# Side-chain edits in a minibinder against a Chryseobacterium glyoxalase

The target is a glyoxalase from Chryseobacterium.

Target sequence: MIAKLRFVKEMNMPTKKDLRENLSLPTFENSSETELFQNNVLRPVLKLQNDIFIQIFRDYAMRKMSDFTSLKNEQKINFTEQSLQKDSALKNTFIGMTIGMLTPEEITVYLSDSKSFNKRIITMLSERIKSQIDVV

Starting binder: MDEEVLALLEEFGISDDLALKLLNLFKSLVEFYADSPDDEEERSNFYVDAYLGVADDFFGVPATPDQILRFRELFKKYRREVREENRRQ

Predicted starting complex, target first:
């Protein structure tokens, strides 16, 4: 008789969504499901992980080019874009870090069109890293 | 391009230095994707939404639907101009 209600405390555990900032973004009546997923799911997840993406990218860039930190910002931006377009190991690492933060329900959406969502993840990360190039 | 994009960025009340930084990022977006095989309107919107996903961090408030649509129109306009300029060279 004593066993029924002992797990109430576990129902208050945070979820992956609880870690994310609520961005309160506008939606358009004609927004596609893909656009909504990009703006409501992927953008908050990438923002949550911002600092580790920057750290990992900086380490990657230094390994590829020992004088990376002495480049002008325009050169760093070009390197960032080319690396994220062409280096499969880097792309797969960043995609994995992103989708690993999704809920099971959100993973189902991602898997329905993973090639398209991968392109969106990489483009969004490229813009995010480029916007912070001064600290890269 | 500079005057129209700057006027829109200045609606957010950010510093002149930040507005110039975000202008240069927008111009880079236009130039990098000008010759992309993705000419469809949805794909143009996708690039602008990726830009706004980082620019909004600097605005302190989300862009309004009207502002988003204006960024999308400016991107399409200047992407076309850059493509035509690239083909002349």
């Amino acid at each position: 008789m004593i066993a029924k209600l002992r797990f109430v405390k576990e129902m208050n555990m945070p979820t992956k969504k609880d870690l994310r900032e609520n961005l309160s973004l506008p939606t358009f009546e004609n927004s596609s499901e893909t656009e909504l997923f990009q703006n409501n799911v992927l953008r908050p997840v990438l923002k949550l992980q911002n600092d580790i993406f920057i750290q990992i990218f900086r380490d990657y860039a230094m390994r590829k080019m020992s004088d990376f930190t002495s480049l002008k910002n325009e050169q760093k931006i070009n390197f960032t874009e080319q690396s994220l377009q062409k280096d499969s190991a880097l792309k797969n690492t960043f995609i994995g870090m992103t989708i690993g933060m999704l809920t099971p329900e959100e993973i189902t959406v991602y898997l329905s069109d993973s090639k398209s969502f991968n392109k969106r993840i990489i483009t969004m990360l490229s813009e995010r890293i480029k916007s912070q190039i001064d600290v890269v | 391009m500079d005057e129209e994009v700057l006027a829109l960025l200045e609606e957010f009340g950010i510093s002149d230095d930040l507005a110039l930084k975000l202008l240069n990022l927008f111009k880079s977006l236009v130039e990098f994707y000008a010759d992309s095989p993705d000419d469809e309107e949805e794909r143009s919107n996708f690039y602008v939404d990726a830009y706004l996903g980082v620019a909004d961090d600097f605005f302190g408030v989300p862009a309004t639907p009207d502002q988003i649509l204006r960024f999308r129109e400016l991107f399409k306009k200047y992407r076309r101009e850059v493509r035509e300029e690239n083909r002349r060279q």

All structures and changes in binding described here are computer predictions, not laboratory measurements.

## 1. F46I

Binder F46, in helix 3, rests against target Q38, R120 and T123. With isoleucine in its place, the predicted effect is strongly negative, and the starting design remains the incumbent, the best so far. The mutant has no reliable placement on the target. Isoleucine, shorter and branched near the backbone, may fail to span this patch.

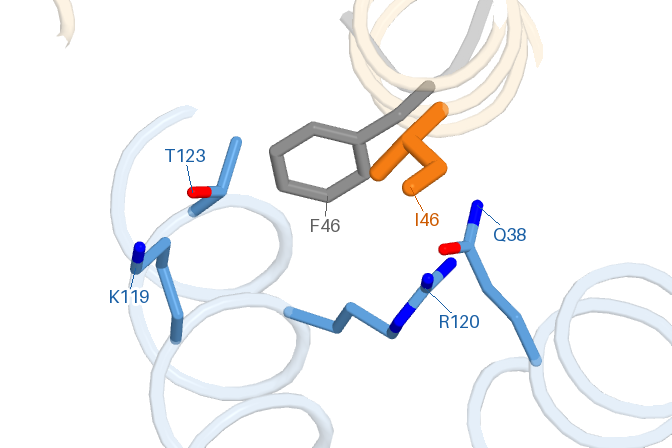
F46I beside target Q38, K119, R120 and T123, with the old side chain gray, the new one orange and target residues blue. In every panel, a dashed line is a polar contact in that particular model; some don't hold up in repeat predictions, and the text doesn't count them.

## 2. P62R

Arginine replaces a binder loop proline that only grazes target L23, S24 and L25. By the model, this mutant is more likely to bind, and it becomes the incumbent. R62 hydrogen-bonds to the backbone of target L23 and S24, while binder D57 gains a salt bridge to target R43. These and other added contacts plausibly outweigh the repulsion between R62 and that same arginine.

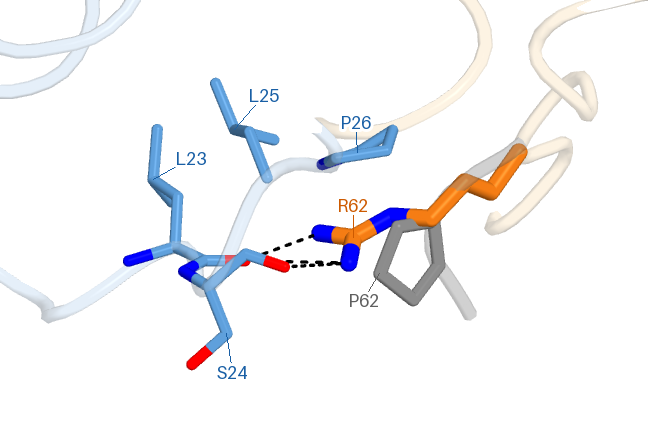
P62R beside target L23, S24, L25 and P26.

## 3. A50Y + I68M

Binder A50 in helix 3 touches target M124, and I68 in helix 4 touches target F28. The predicted effect of editing both is severely negative. No dependable complex emerges. Tyrosine may be too large for alanine's space, although the methionine could share the blame.

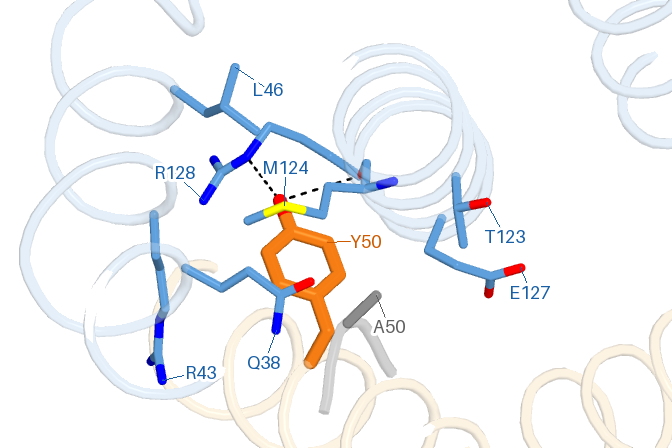
A50Y among target T123, M124, E127 and R128.

## 4. D49Q

In binder helix 3, D49 hydrogen-bonds to target N39 but lies near the like charge of target E35. Glutamine makes binding less likely in the model. It merely brushes target F28, Q38 and N39, suggesting that the lost hydrogen bond is worth more than the relief from repulsion.

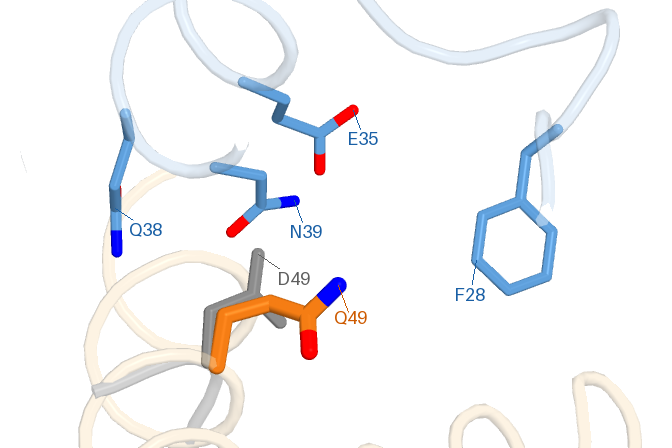
D49Q with target F28, E35, Q38 and N39.

## 5. L29Y + D57E

Binder L29 in helix 2 lies against target E127, while D57 in helix 3 forms salt bridges with target R43, K47 and R128. The mutant is predicted to be far less likely to bind. Its position on the target is unresolved. A longer acid may overshoot the basic cluster, or tyrosine may crowd helix 2 away.

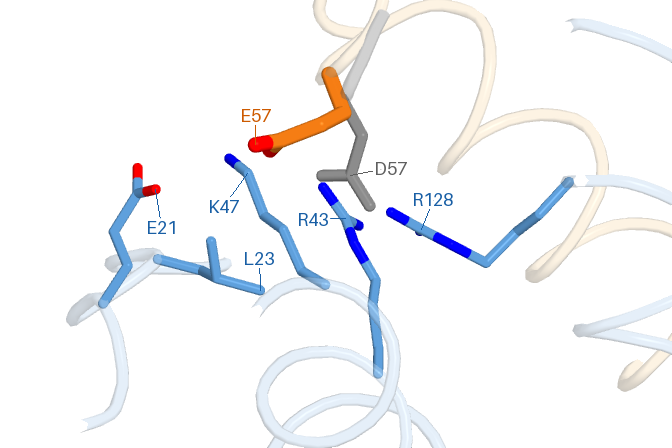
D57E laid onto the incumbent's pose, near target R43, K47 and R128.

## 6. F59V

This edit shrinks binder F59, a helix 3 residue that leans on target S131. Its predicted effect is negative. V59 keeps no lasting contact with the target, probably because it cannot reach as far as the ring.

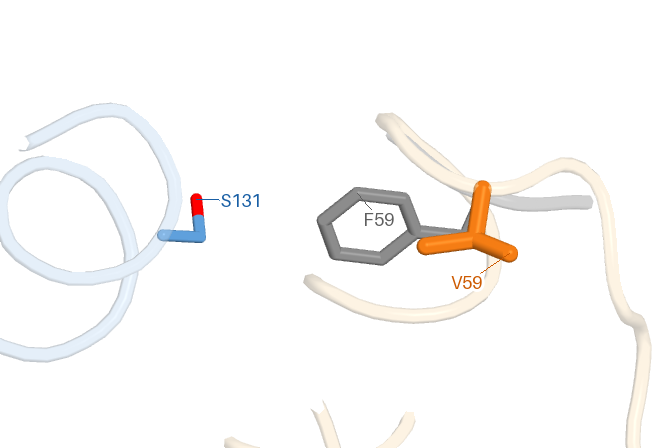
F59V next to target S131.

## 7. L29E

Binder L29, lying against target E127, now becomes an acid. The model rates the mutant less likely to bind. E29 forms a salt bridge with target K130 but remains pressed against E127, and binder S28 loses its hydrogen bond to that lysine. Pairing with one charge apparently fails to repay the cost of bringing carboxylates together.

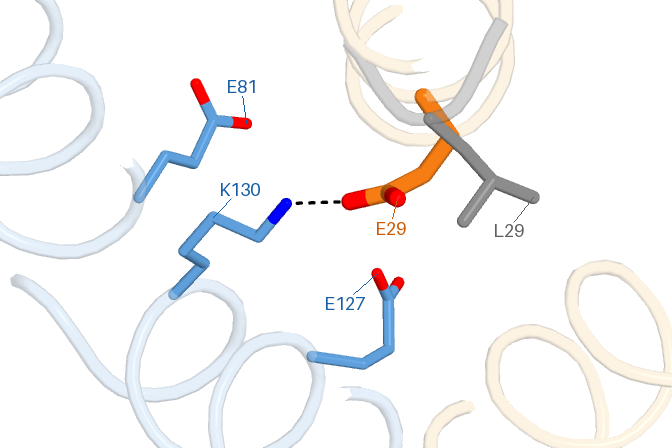
L29E with target E81, E127 and K130.

## 8. E40D + D56T

Both edits fall in binder helix 3, where E40 has no persistent target partner and D56 forms a close salt bridge with target R43. The predicted effect is large and negative. The model cannot place this mutant with confidence. Losing the charge at 56 is the likelier cause, though the edits are not separated.

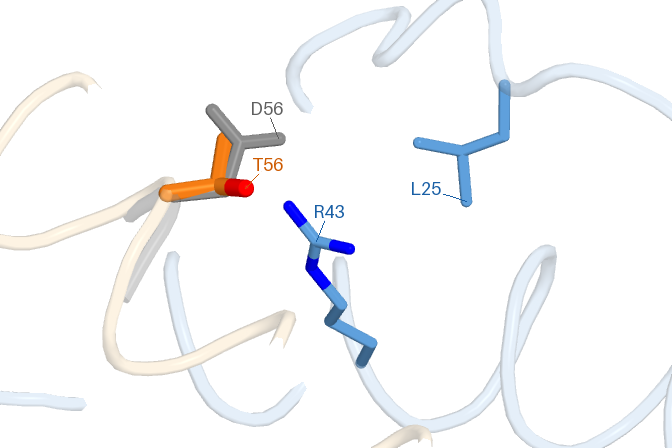
D56T laid onto the incumbent's pose, near target L25 and R43.

## 9. K21N

From binder helix 2, K21 donates a hydrogen bond to the backbone of target S131. With asparagine, modelled binding becomes much less likely. N21 finds no regular partner, and the binder also loses hydrogen bonds to target Q38, N39 and E81. Lysine's long, charged side chain may help seat the wider interface.

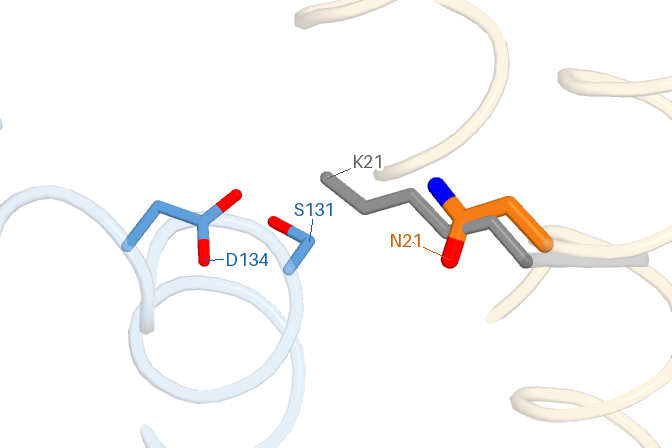
K21N beside target S131 and D134.

## 10. K21Y + L25V

Binder K21, bonded to the backbone of target S131, changes along with its helix 2 neighbor L25, which covers target K130 and S131. Together the edits have a strongly negative predicted effect. No trustworthy arrangement is found. Removing the charge, shortening the leucine or both could loosen this edge.

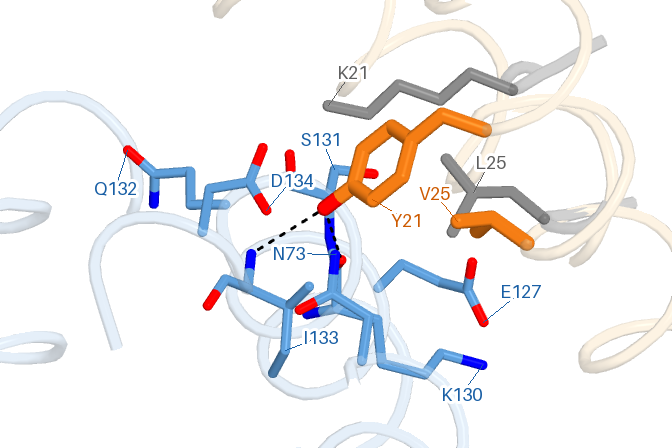
K21Y + L25V near target K130, S131 and D134.

## 11. F46H + F58L

Binder F46 lies across target K119, R120 and T123, its backbone hydrogen-bonded to target Q38. Farther along helix 3, F58 meets target N50, R128 and Q132. By the model, replacing both leaves the design far less likely to bind. The complex is too uncertain to inspect, but reduced hydrophobic surface is a reasonable explanation.

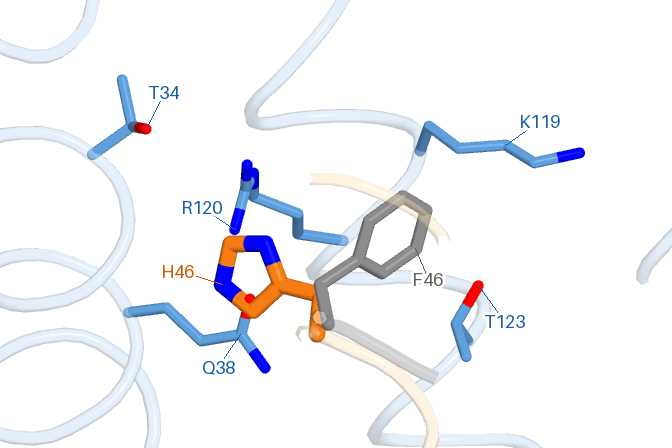
F46H laid onto the incumbent's pose, near target Q38, K119, R120 and T123.

## 12. D56E

Binder D56, paired with target R43, grows by one methylene group. The predicted effect is negative. E56 keeps the salt bridge, but binder K21 and R62 lose their hydrogen bonds to the backbone of target S131 and L23, respectively. Despite some new packing elsewhere, the longer acid may shift the binder unfavorably.

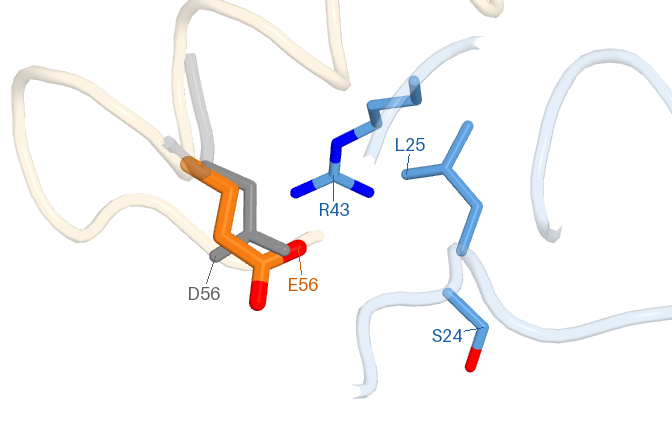
D56E with target S24, L25 and R43.

## 13. G53E

Glutamate replaces binder G53, which sits in helix 3 just within reach of target R43. Predicted binding becomes far less likely. No convincing complex forms, despite the opposite charge nearby. The helix probably passes too close to the target here to admit a long side chain.

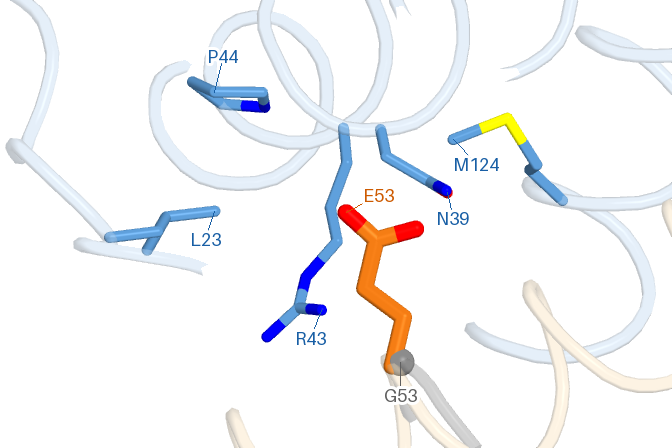
G53E laid onto the incumbent's pose, near target N39, R43 and M124.

## 14. F46K + F58T

Polar residues replace binder F46, on target K119, R120 and T123, and binder F58, on target N50, R128 and Q132. The predicted effect is sharply negative. The model settles on no clear binding mode. Lysine would face positive charges and threonine would cover less surface, and either could be responsible.

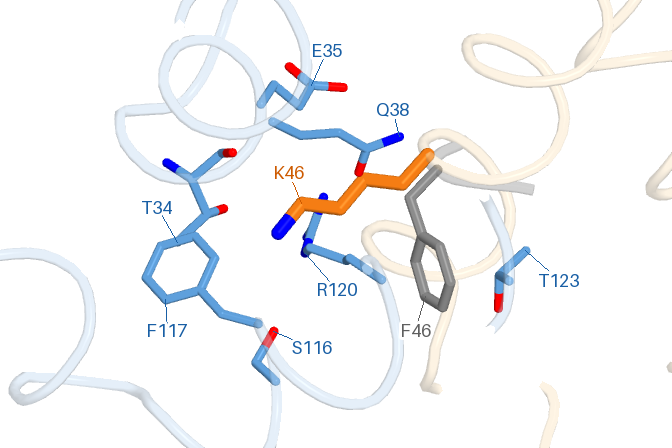
F46K laid onto the incumbent's pose, near target Q38, R120 and T123.

## 15. K21G + D57G

These edits remove the side chains of binder K21, which reaches target S131, and binder D57, which pairs with target R43, K47 and R128. The mutant is much less likely to bind, by the model. It cannot be positioned reliably. Besides deleting polar contacts, the flexible glycines may destabilize their helices.

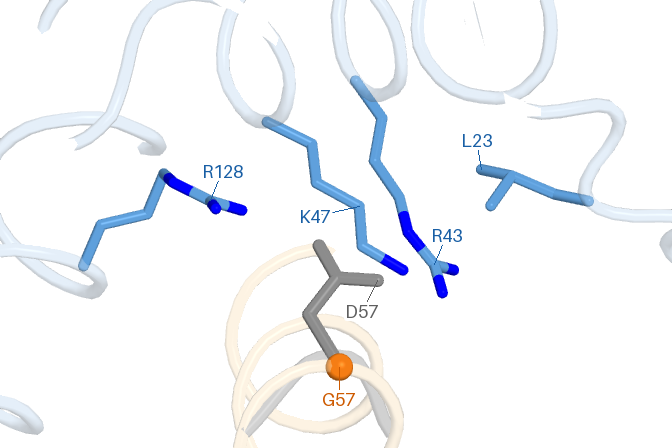
D57G laid onto the incumbent's pose, near target R43, K47 and R128.

## 16. R43Y + F46M

The binder's own R43, in helix 3, has no consistent target contact, while F46 covers target K119, R120 and T123. The predicted effect is positive, and both edits join P62R in the incumbent.

Y43 lies against target K119, which also gains a salt bridge from binder D38. M46 preserves the ring's contacts and adds packing against target Q38, so an aromatic residue seems unnecessary here. Removing a positive charge near target K119 may help, as may methionine's flexibility, but neither edit can be credited alone.

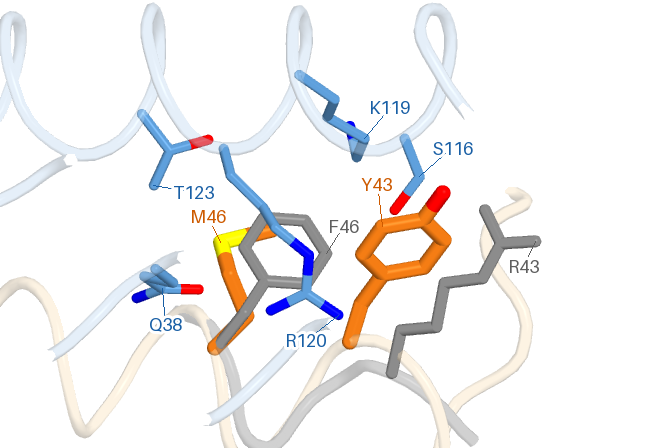
R43Y + F46M with target Q38, K119, R120 and T123.

## 17. A50M + D56Y

Binder A50 touches target M124, and binder D56 pairs with target R43. Enlarging both has a heavily negative predicted effect. M50 spreads over target T123, M124 and E127, but Y56 only skims its surroundings, and the binder loses contacts with target E81, K119 and S131. The missing salt bridge, wedging by methionine or both may explain the result.

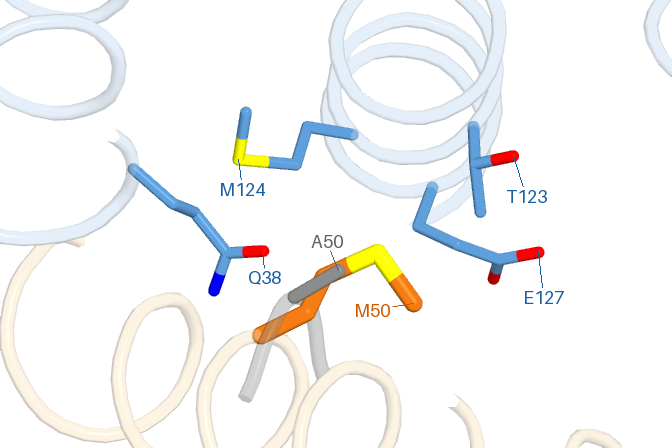
A50M among target Q38, T123, M124 and E127.

## 18. V54A

In binder helix 3, V54 nestles against target E127, R128 and S131. Alanine makes the design more likely to bind, by the model, and enters the incumbent. A54 still touches target E127 and R128, while binder A50 gains contact with target T123 and E127. A smaller side chain plausibly lets the helix settle closer.

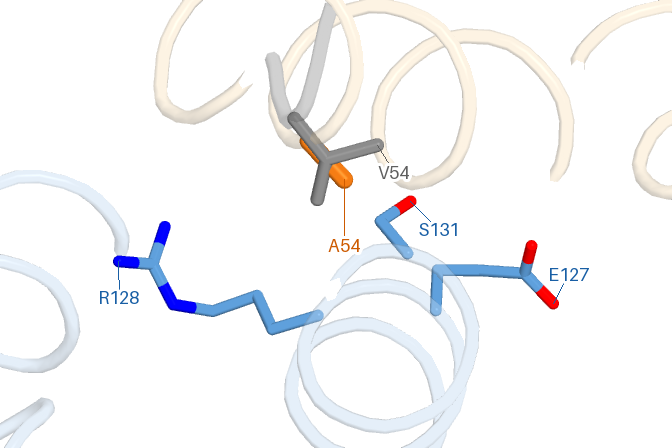
V54A beside target E127, R128 and S131.

## 19. L29S + Y47T

Binder L29 rests on target E127, and Y47 in helix 3 on target K119 and T123. The predicted effect is positive, so both edits are kept. S29 hydrogen-bonds to target E127 and K130, and T47 retains contact with target T123, although binder R62 loses its bond to target L23. A neutral hydroxyl can both donate and accept hydrogen bonds, which may suit the mixed charges facing position 29. Threonine could also contribute.

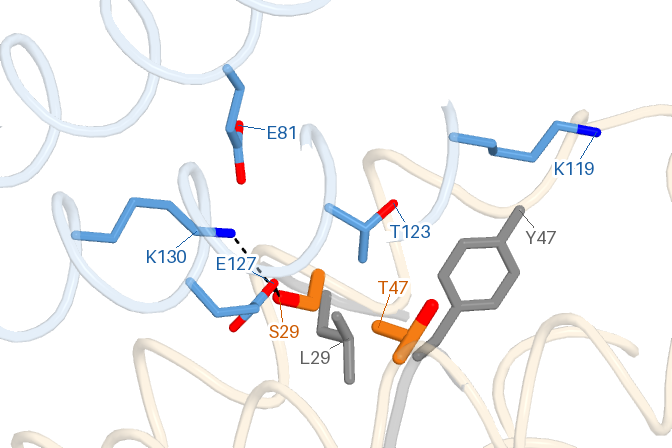
L29S + Y47T with target K119, T123, E127 and K130.

## What the target wants from a binder

The best design carries L29S + R43Y + F46M + Y47T + V54A + P62R and is predicted to be far more likely to bind than the start.

Final binder: MDEEVLALLEEFGISDDLALKLLNLFKSSVEFYADSPDDEEEYSNMTVDAYLGAADDFFGVRATPDQILRFRELFKKYRREVREENRRQ

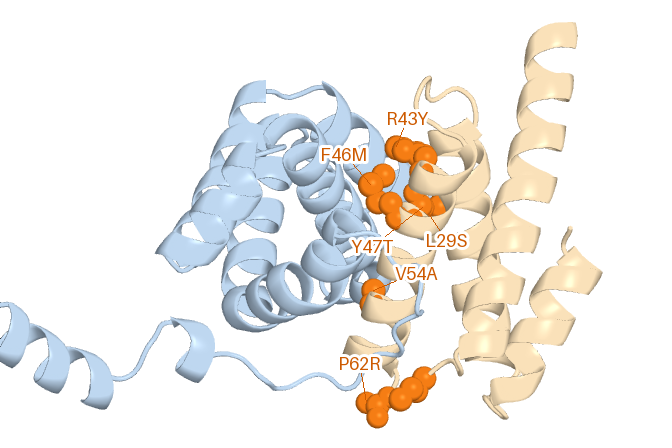
The final complex, with the target pale blue, the binder pale orange and side chains that differ from the start as orange spheres.

The predictions favor a binder whose helix 3 lies close to the target, with small residues at 50, 53 and 54. Larger side chains flank them: Y43 and M46 around target K119, and F58 and F59 around target S131. Aspartate is preferred at binder 56 and 57, facing the basic cluster of target R43, K47 and R128, and at binder 49, facing target N39.

In binder helix 2, the favored pattern is a long lysine at 21, which ends up paired with target D134, leucine at 25 and a small hydroxyl at 29. Arginine is favored at loop position 62, while helix 4 covers target P26 and F28. The preferences at binder 25, 43, 47, 50, 57 and 58, and those for S29 and M46, rest on paired edits and are less certain.

The predictions disfavor bulk on the close-fitting face of helix 3, lengthening or neutralizing its interface aspartates, short branched residues at 46 and 59, a shortened side chain at 21, and an acid beside target E127.